# Minibinder variants against a Clostridioides difficile GGDEF domain-containing protein

A leucine on a target helix, with a valine one turn away, offers a greasy patch among asparagines and charged residues. The target is a GGDEF domain-containing protein from Clostridioides difficile, and the starting 66-residue binder meets it mainly through its second and third helices.

Target sequence: MILFKRISNPTYTDFANTDYLTGLKNRNAFEIDMNNLNNSNLKNLISIISIDLDGLKKINDKFGHQTGDLYIKQASKIIQYVINKKYIVYRIGGDEYIIILKNLSHKEINNIINNINLKIVEENSTNELKLSMSIGYAIFDEKVDVSLFDTYRRADSQMYDNKRKINKQYQ

Starting binder: MKKLSSSTVESLIKKIIPAVKKLLKEGGNNTDIMIVIKELAEGLDPETTKKLVKELRKILDEEAED

A model of the two together, with the target as the first chain:
Amino acid sequence: MILFKRISNPTYTDFANTDYLTGLKNRNAFEIDMNNLNNSNLKNLISIISIDLDGLKKINDKFGHQTGDLYIKQASKIIQYVINKKYIVYRIGGDEYIIILKNLSHKEINNIINNINLKIVEENSTNELKLSMSIGYAIFDEKVDVSLFDTYRRADSQMYDNKRKINKQYQ
Amino acid sequence: MKKLSSSTVESLIKKIIPAVKKLLKEGGNNTDIMIVIKELAEGLDPETTKKLVKELRKILDEEAED
């Protein structure tokens, strides 16, 4: 019998599950992990942070895609710095990041979001390219969620509501 | 860029604390707080910004404790 560790070779999974630009887990990894959690006894402990980068299209249009890639990488660094490998961070679209959290209160999640926002303020004091993120979250709620994908949709909806507040600031 | 003395940074923070607490009391979220902080931190030099962020983190952590 071959040793189970030697049989389980995740190398191909790592490439298929990794975003090339940032090194974060990608959309494929997110969907697999969400399905696994949704079918597990951990479902009731899950919360999701949804993050959207503000102004990426304008940056690409004004300064080119290499600058847009730097913007994406800077955002990834800030998120990873705050999360500090405690939770899994995904990049699932050009300007969209997800964090899957486990066993946290509203207060603890708000503290994580506050730390991300404060890090942005700090980084923007040294960078000409100012970073902005719209952030929302949701905790799995069996009264309104059938699956964790419903939880993700609620987090995304809150993120979009917050994006409107940020855009209203400029009107 | 604007470099502020420690006493001026302390004065700025004393103006921010009631605004943040009021926002939280009125049902404001992290985005509402961030909008206020970005506006007040605009144009500050990196050292002053770092001091401001450090003090704001203390305030926000205290709100999370209880």

Nothing here has been measured; structures and binding outcomes alike are computed predictions. Every replacement is in the binder, and each variant is built on and compared with the running best, initially the starting design.

Variant 1. L60F enlarges a third-helix leucine that rests on target Asn114. The predicted effect on binding is neutral. The ring also reaches target Leu118, but contacts elsewhere both appear and vanish, which may cancel out. Leu60 stays.

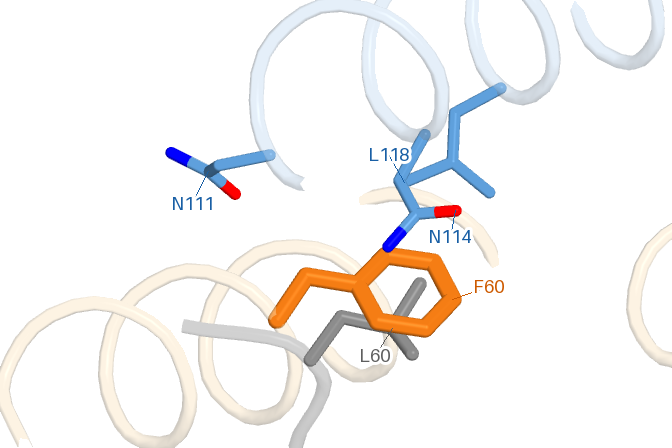
L60F beside target Asn111, Asn114 and Leu118, with the old side chain gray, the new one orange and target residues blue. Throughout, dashed lines are the polar contacts of just the one model drawn; the description keeps to bonds found in a majority of the models.

Variant 2. N29E changes a loop asparagine that hydrogen-bonds to target Asn162. The modelled interaction is weakened. Glu29 trades that bond for a salt bridge to target Lys165. Binder Asp32 already pairs with this lysine, so a second acid may add little. Asn29 stays.

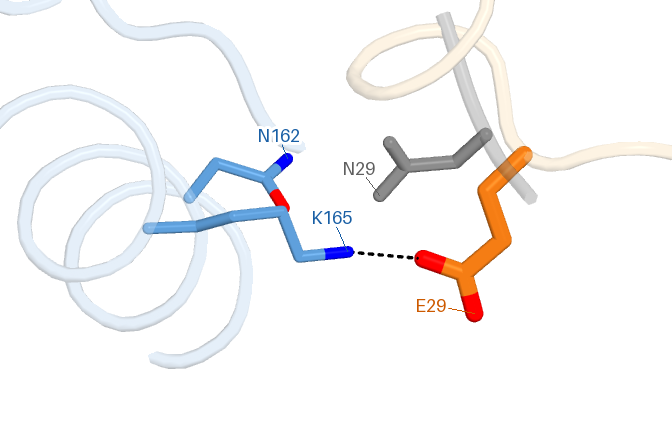
N29E with target Asn162 and Lys165.

Variant 3. I35V shortens a second-helix residue lying against target Lys165 and Gln169, while R57N replaces a third-helix arginine that hydrogen-bonds to target Asn115 and touches Leu118. Should both be adopted, the target is expected to be held more weakly. Val35 keeps only Gln169, and Asn57 only Leu118. Shorter reach may be the cause at either position. Neither is kept.

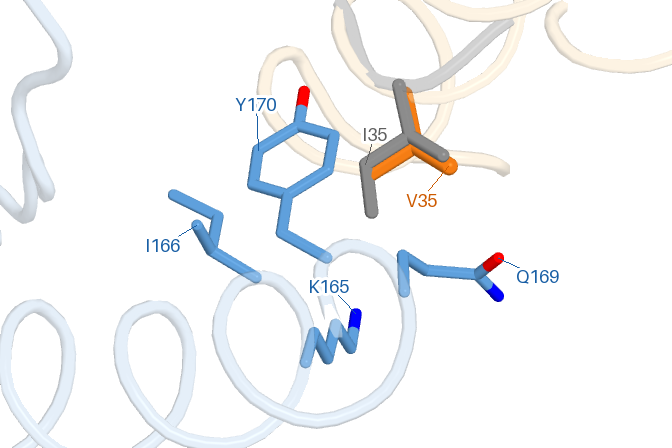
I35V with target Lys165, Ile166, Gln169 and Tyr170.

Variant 4. N30Q and I37M both alter the second helix. Asn30 hydrogen-bonds to the target's Asn110 backbone and Asn114 and leans on Asn110 and Ile113; Ile37 touches target Val121. The predicted effect on affinity is detrimental. Gln30 keeps the packing without the hydrogen bonds, and Met37 shifts to Leu118. Either longer, more flexible side chain may fit less well, and both are dropped.

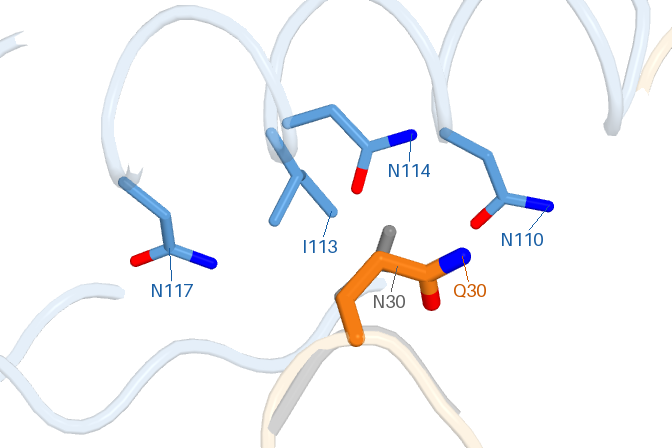
N30Q with target Asn110, Ile113, Asn114 and Asn117.

Variant 5. M1R changes the first residue, which only grazes target Ser125, and I37Q replaces the isoleucine on target Val121. The computed effect on binding is strongly detrimental. Arg1 finds no steady partner, while Gln37 lies on Leu118. A polar amide on this greasy patch is a plausible cause, though not isolated. Neither is kept.

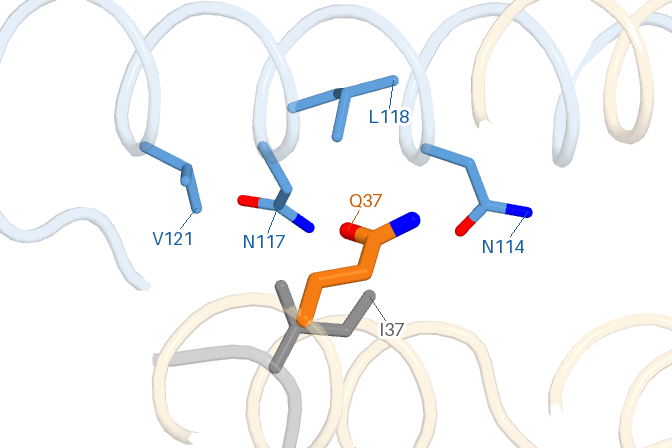
I37Q with target Asn114, Asn117, Leu118 and Val121.

Variant 6. M34Y replaces a second-helix methionine nestled against target Asn117, Ile120 and Val121. In this variant, the predicted interaction is strengthened. Tyr34 keeps Asn117 and Val121 but loses Ile120, so added partners do not explain the gain; a broad, stiff ring may simply fit better. This becomes the running best.

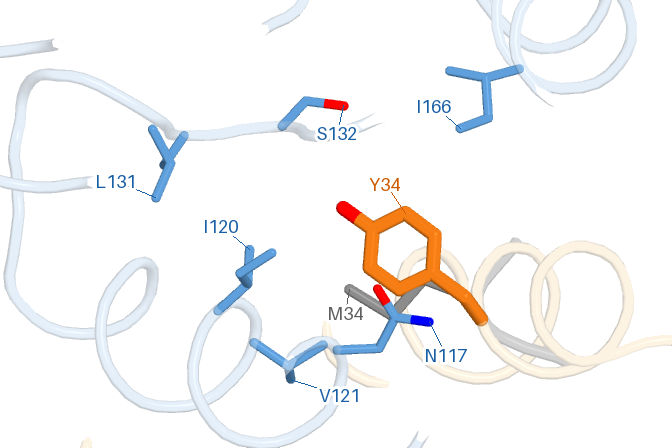
M34Y with target Asn117, Ile120, Val121 and their neighbors.

Variant 7. E63A trims a third-helix glutamate that has no lasting target contact. Should it be adopted, the target is expected to be held about as tightly. Ala63 also has no partner, so the position probably lies outside the interface. Glu63 stays.

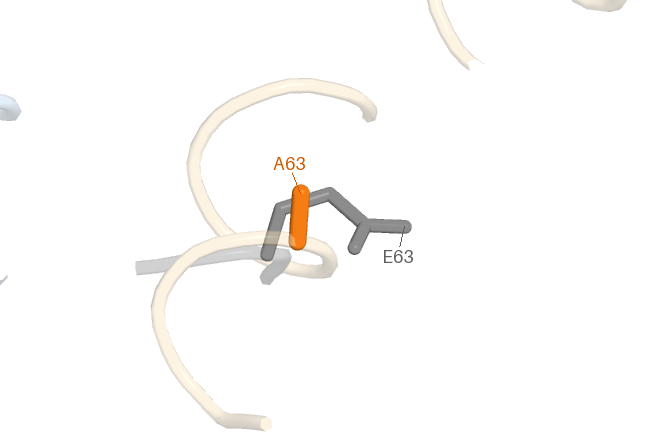
E63A, with no target residue close enough to draw.

Variant 8. R57N, now alone, replaces the arginine contacting target Asn115 and Leu118. No real effect on affinity is expected. Asn57 still touches Leu118, and the lost Asn115 hydrogen bond seems dispensable. This casts suspicion on I35V in variant 3, although that binder lacked Tyr34. Arg57 stays.

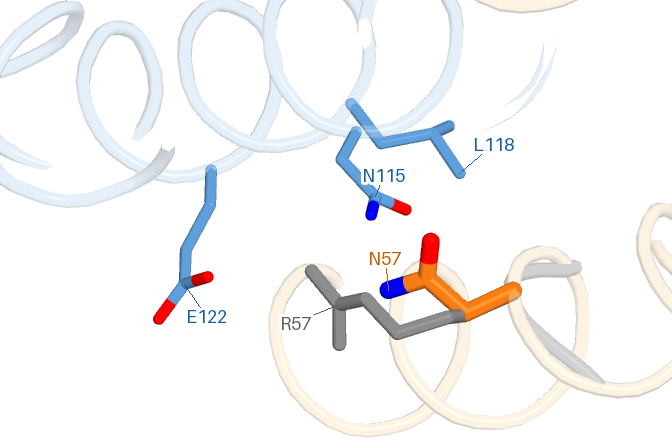
R57N with target Asn115, Leu118 and Glu122.

Variant 9. A64D puts an acid late in the third helix, where alanine just brushes target Lys107. The predicted effect on binding is neutral. Asp64 forms no steady contact, so the nearby positive charge apparently goes unused. Ala64 stays.

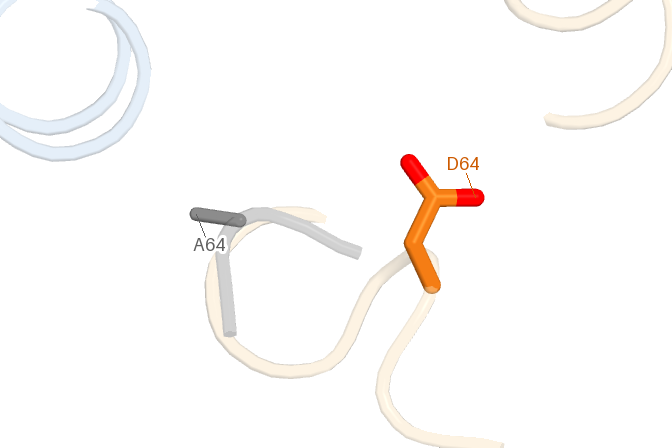
A64D, with the old binder laid onto the new pose and no target residue close enough to draw.

Variant 10. D66E lengthens the last residue, which makes a backbone hydrogen bond with target Lys107. The modelled interaction is preserved. Glu66 makes the same bond, which presumably depends little on side-chain length. Asp66 stays.

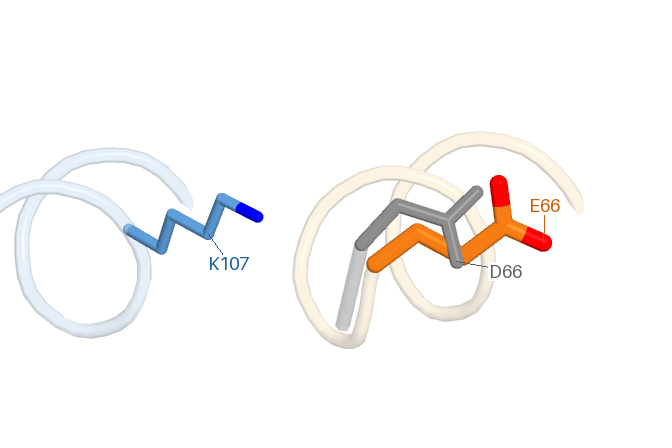
D66E with target Lys107.

Variant 11. M1F and E39L add hydrophobic side chains where Met1 skims target Ser125 and second-helix Glu39 skims Gln169. With both adopted, the predicted hold on the target is about the same. Phe1 has no stable contact and Leu39 remains marginal, so neither is likely to bury much surface. Both are dropped.

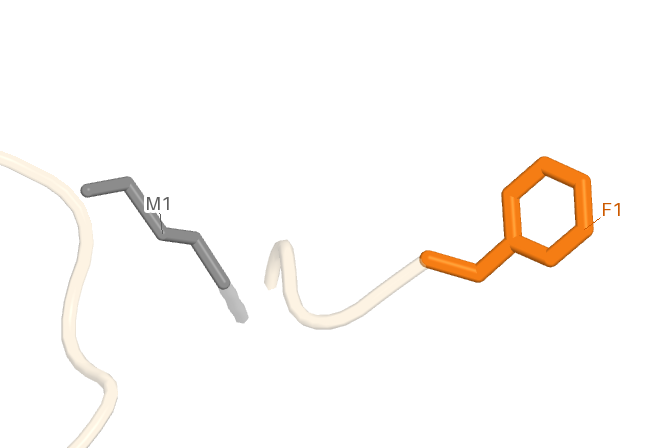
M1F, with the old binder laid onto the new pose and no target residue close enough to draw.

Variant 12. N29W and N30S replace the asparagine bonded to target Asn162 and its neighbor, which contacts Asn110, Ile113 and Asn114. The predicted effect on affinity is severely detrimental. Trp29 lies on target Asn114 and Leu118, Ser30 has no steady partner, and binder Ile37 and Arg57 leave Leu118. The bulky ring may displace them, or serine may be too small for its site. Neither is kept.

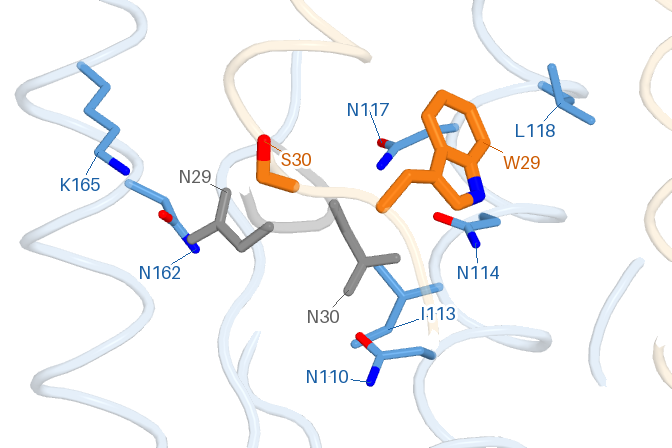
N29W and N30S with target residues including Asn110, Ile113, Asn114, Leu118 and Asn162.

Variant 13. R57K keeps the positive charge of the arginine contacting target Asn115 and Leu118. The computed effect on binding is neutral. Lys57 only brushes both, suggesting that neither contact contributes much from here. Arg57 stays.

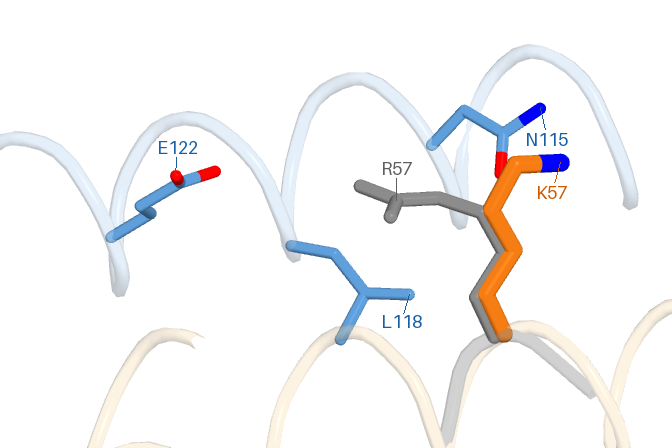
R57K with target Asn115, Leu118 and Glu122.

Variant 14. R57Q removes the charge from the same arginine at target Asn115 and Leu118. The predicted interaction is preserved. Gln57 rests on Leu118 without the hydrogen bond, so charge also appears optional. Arg57 stays.

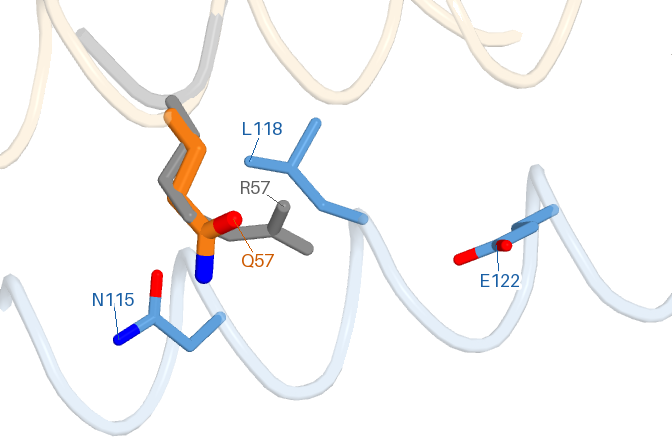
R57Q with target Asn115, Leu118 and Glu122.

Variant 15. N30P replaces the asparagine contacting target Asn110, Ile113 and Asn114, while L60V shortens the leucine now touching Asn114 and Leu118. Should both be adopted, the target is expected to be held more tightly. Pro30 sits against all three former partners without hydrogen bonds, and Val60 adds packing and a backbone hydrogen bond with target Asn111. Binder Asp61 now bonds to Asn111 and Asn115, and Arg57 switches to a salt bridge with target Glu122. Proline may steady the start of the second helix, and valine may let the third settle closer, but the credit cannot be divided. The pair enters the running best.

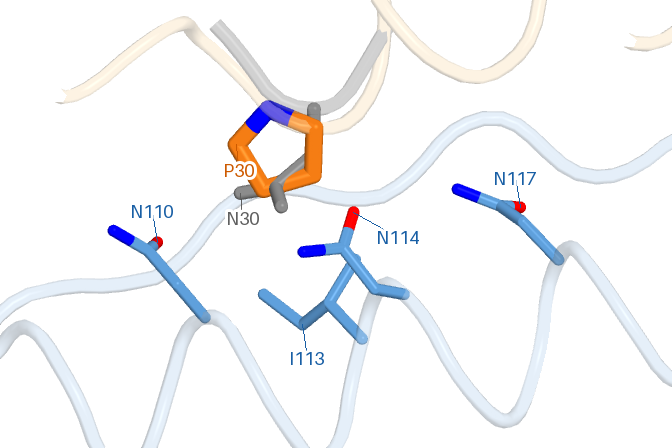
N30P with target Asn110, Ile113, Asn114 and Asn117.

Variant 16. R57V replaces the arginine now paired with target Glu122. Little effect on affinity is expected. Val57 gives up the salt bridge and touches Leu118, so either kind of contact seems to serve. Arg57 stays.

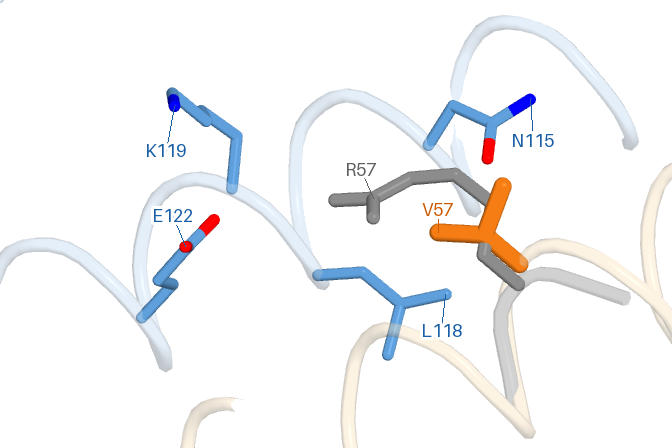
R57V with target Asn115, Leu118, Lys119 and Glu122.

The best design overall is variant 15, carrying N30P, M34Y and L60V. It is predicted to bind better than the starting design, with a confidently modelled interface.

Final binder: MKKLSSSTVESLIKKIIPAVKKLLKEGGNPTDIYIVIKELAEGLDPETTKKLVKELRKIVDEEAED

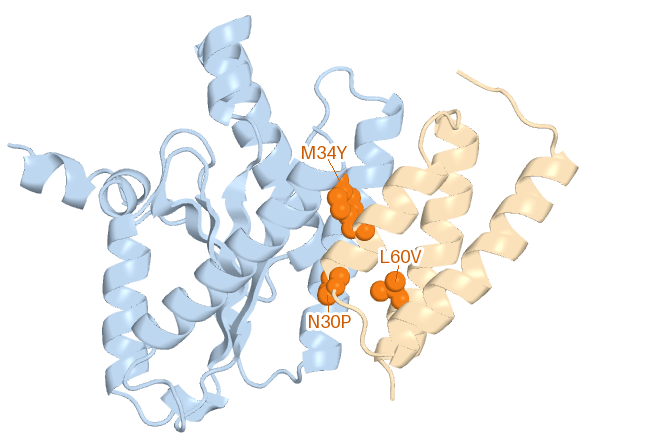
The final complex, with the target pale blue, the binder pale orange and side chains that differ from the start as orange spheres.

The predictions favor covering target Leu118 and Val121 with largely hydrophobic side chains, supplied by binder Tyr34, Ile37, Val53, Leu56 and Val60. Tyrosine at 34 is the only gain traced to a single replacement. Proline at 30 and valine at 60 are favored together, fitting compactly along target Asn110 to Asn114. On the neighboring target helix, the favored design keeps binder Asn29 and Thr31 hydrogen-bonded to Asn162, Asp32 paired with Lys165, and Ile35 against Lys165 and Gln169.

The predictions argue against glutamate at binder position 29. Less certainly, because they were tested only in pairs, they disfavor tryptophan at 29, glutamine or serine at 30, valine at 35, and methionine or glutamine at 37. Position 57 tolerates charged, polar and hydrophobic side chains, and the replacements tried near the binder's ends bring no predicted gain.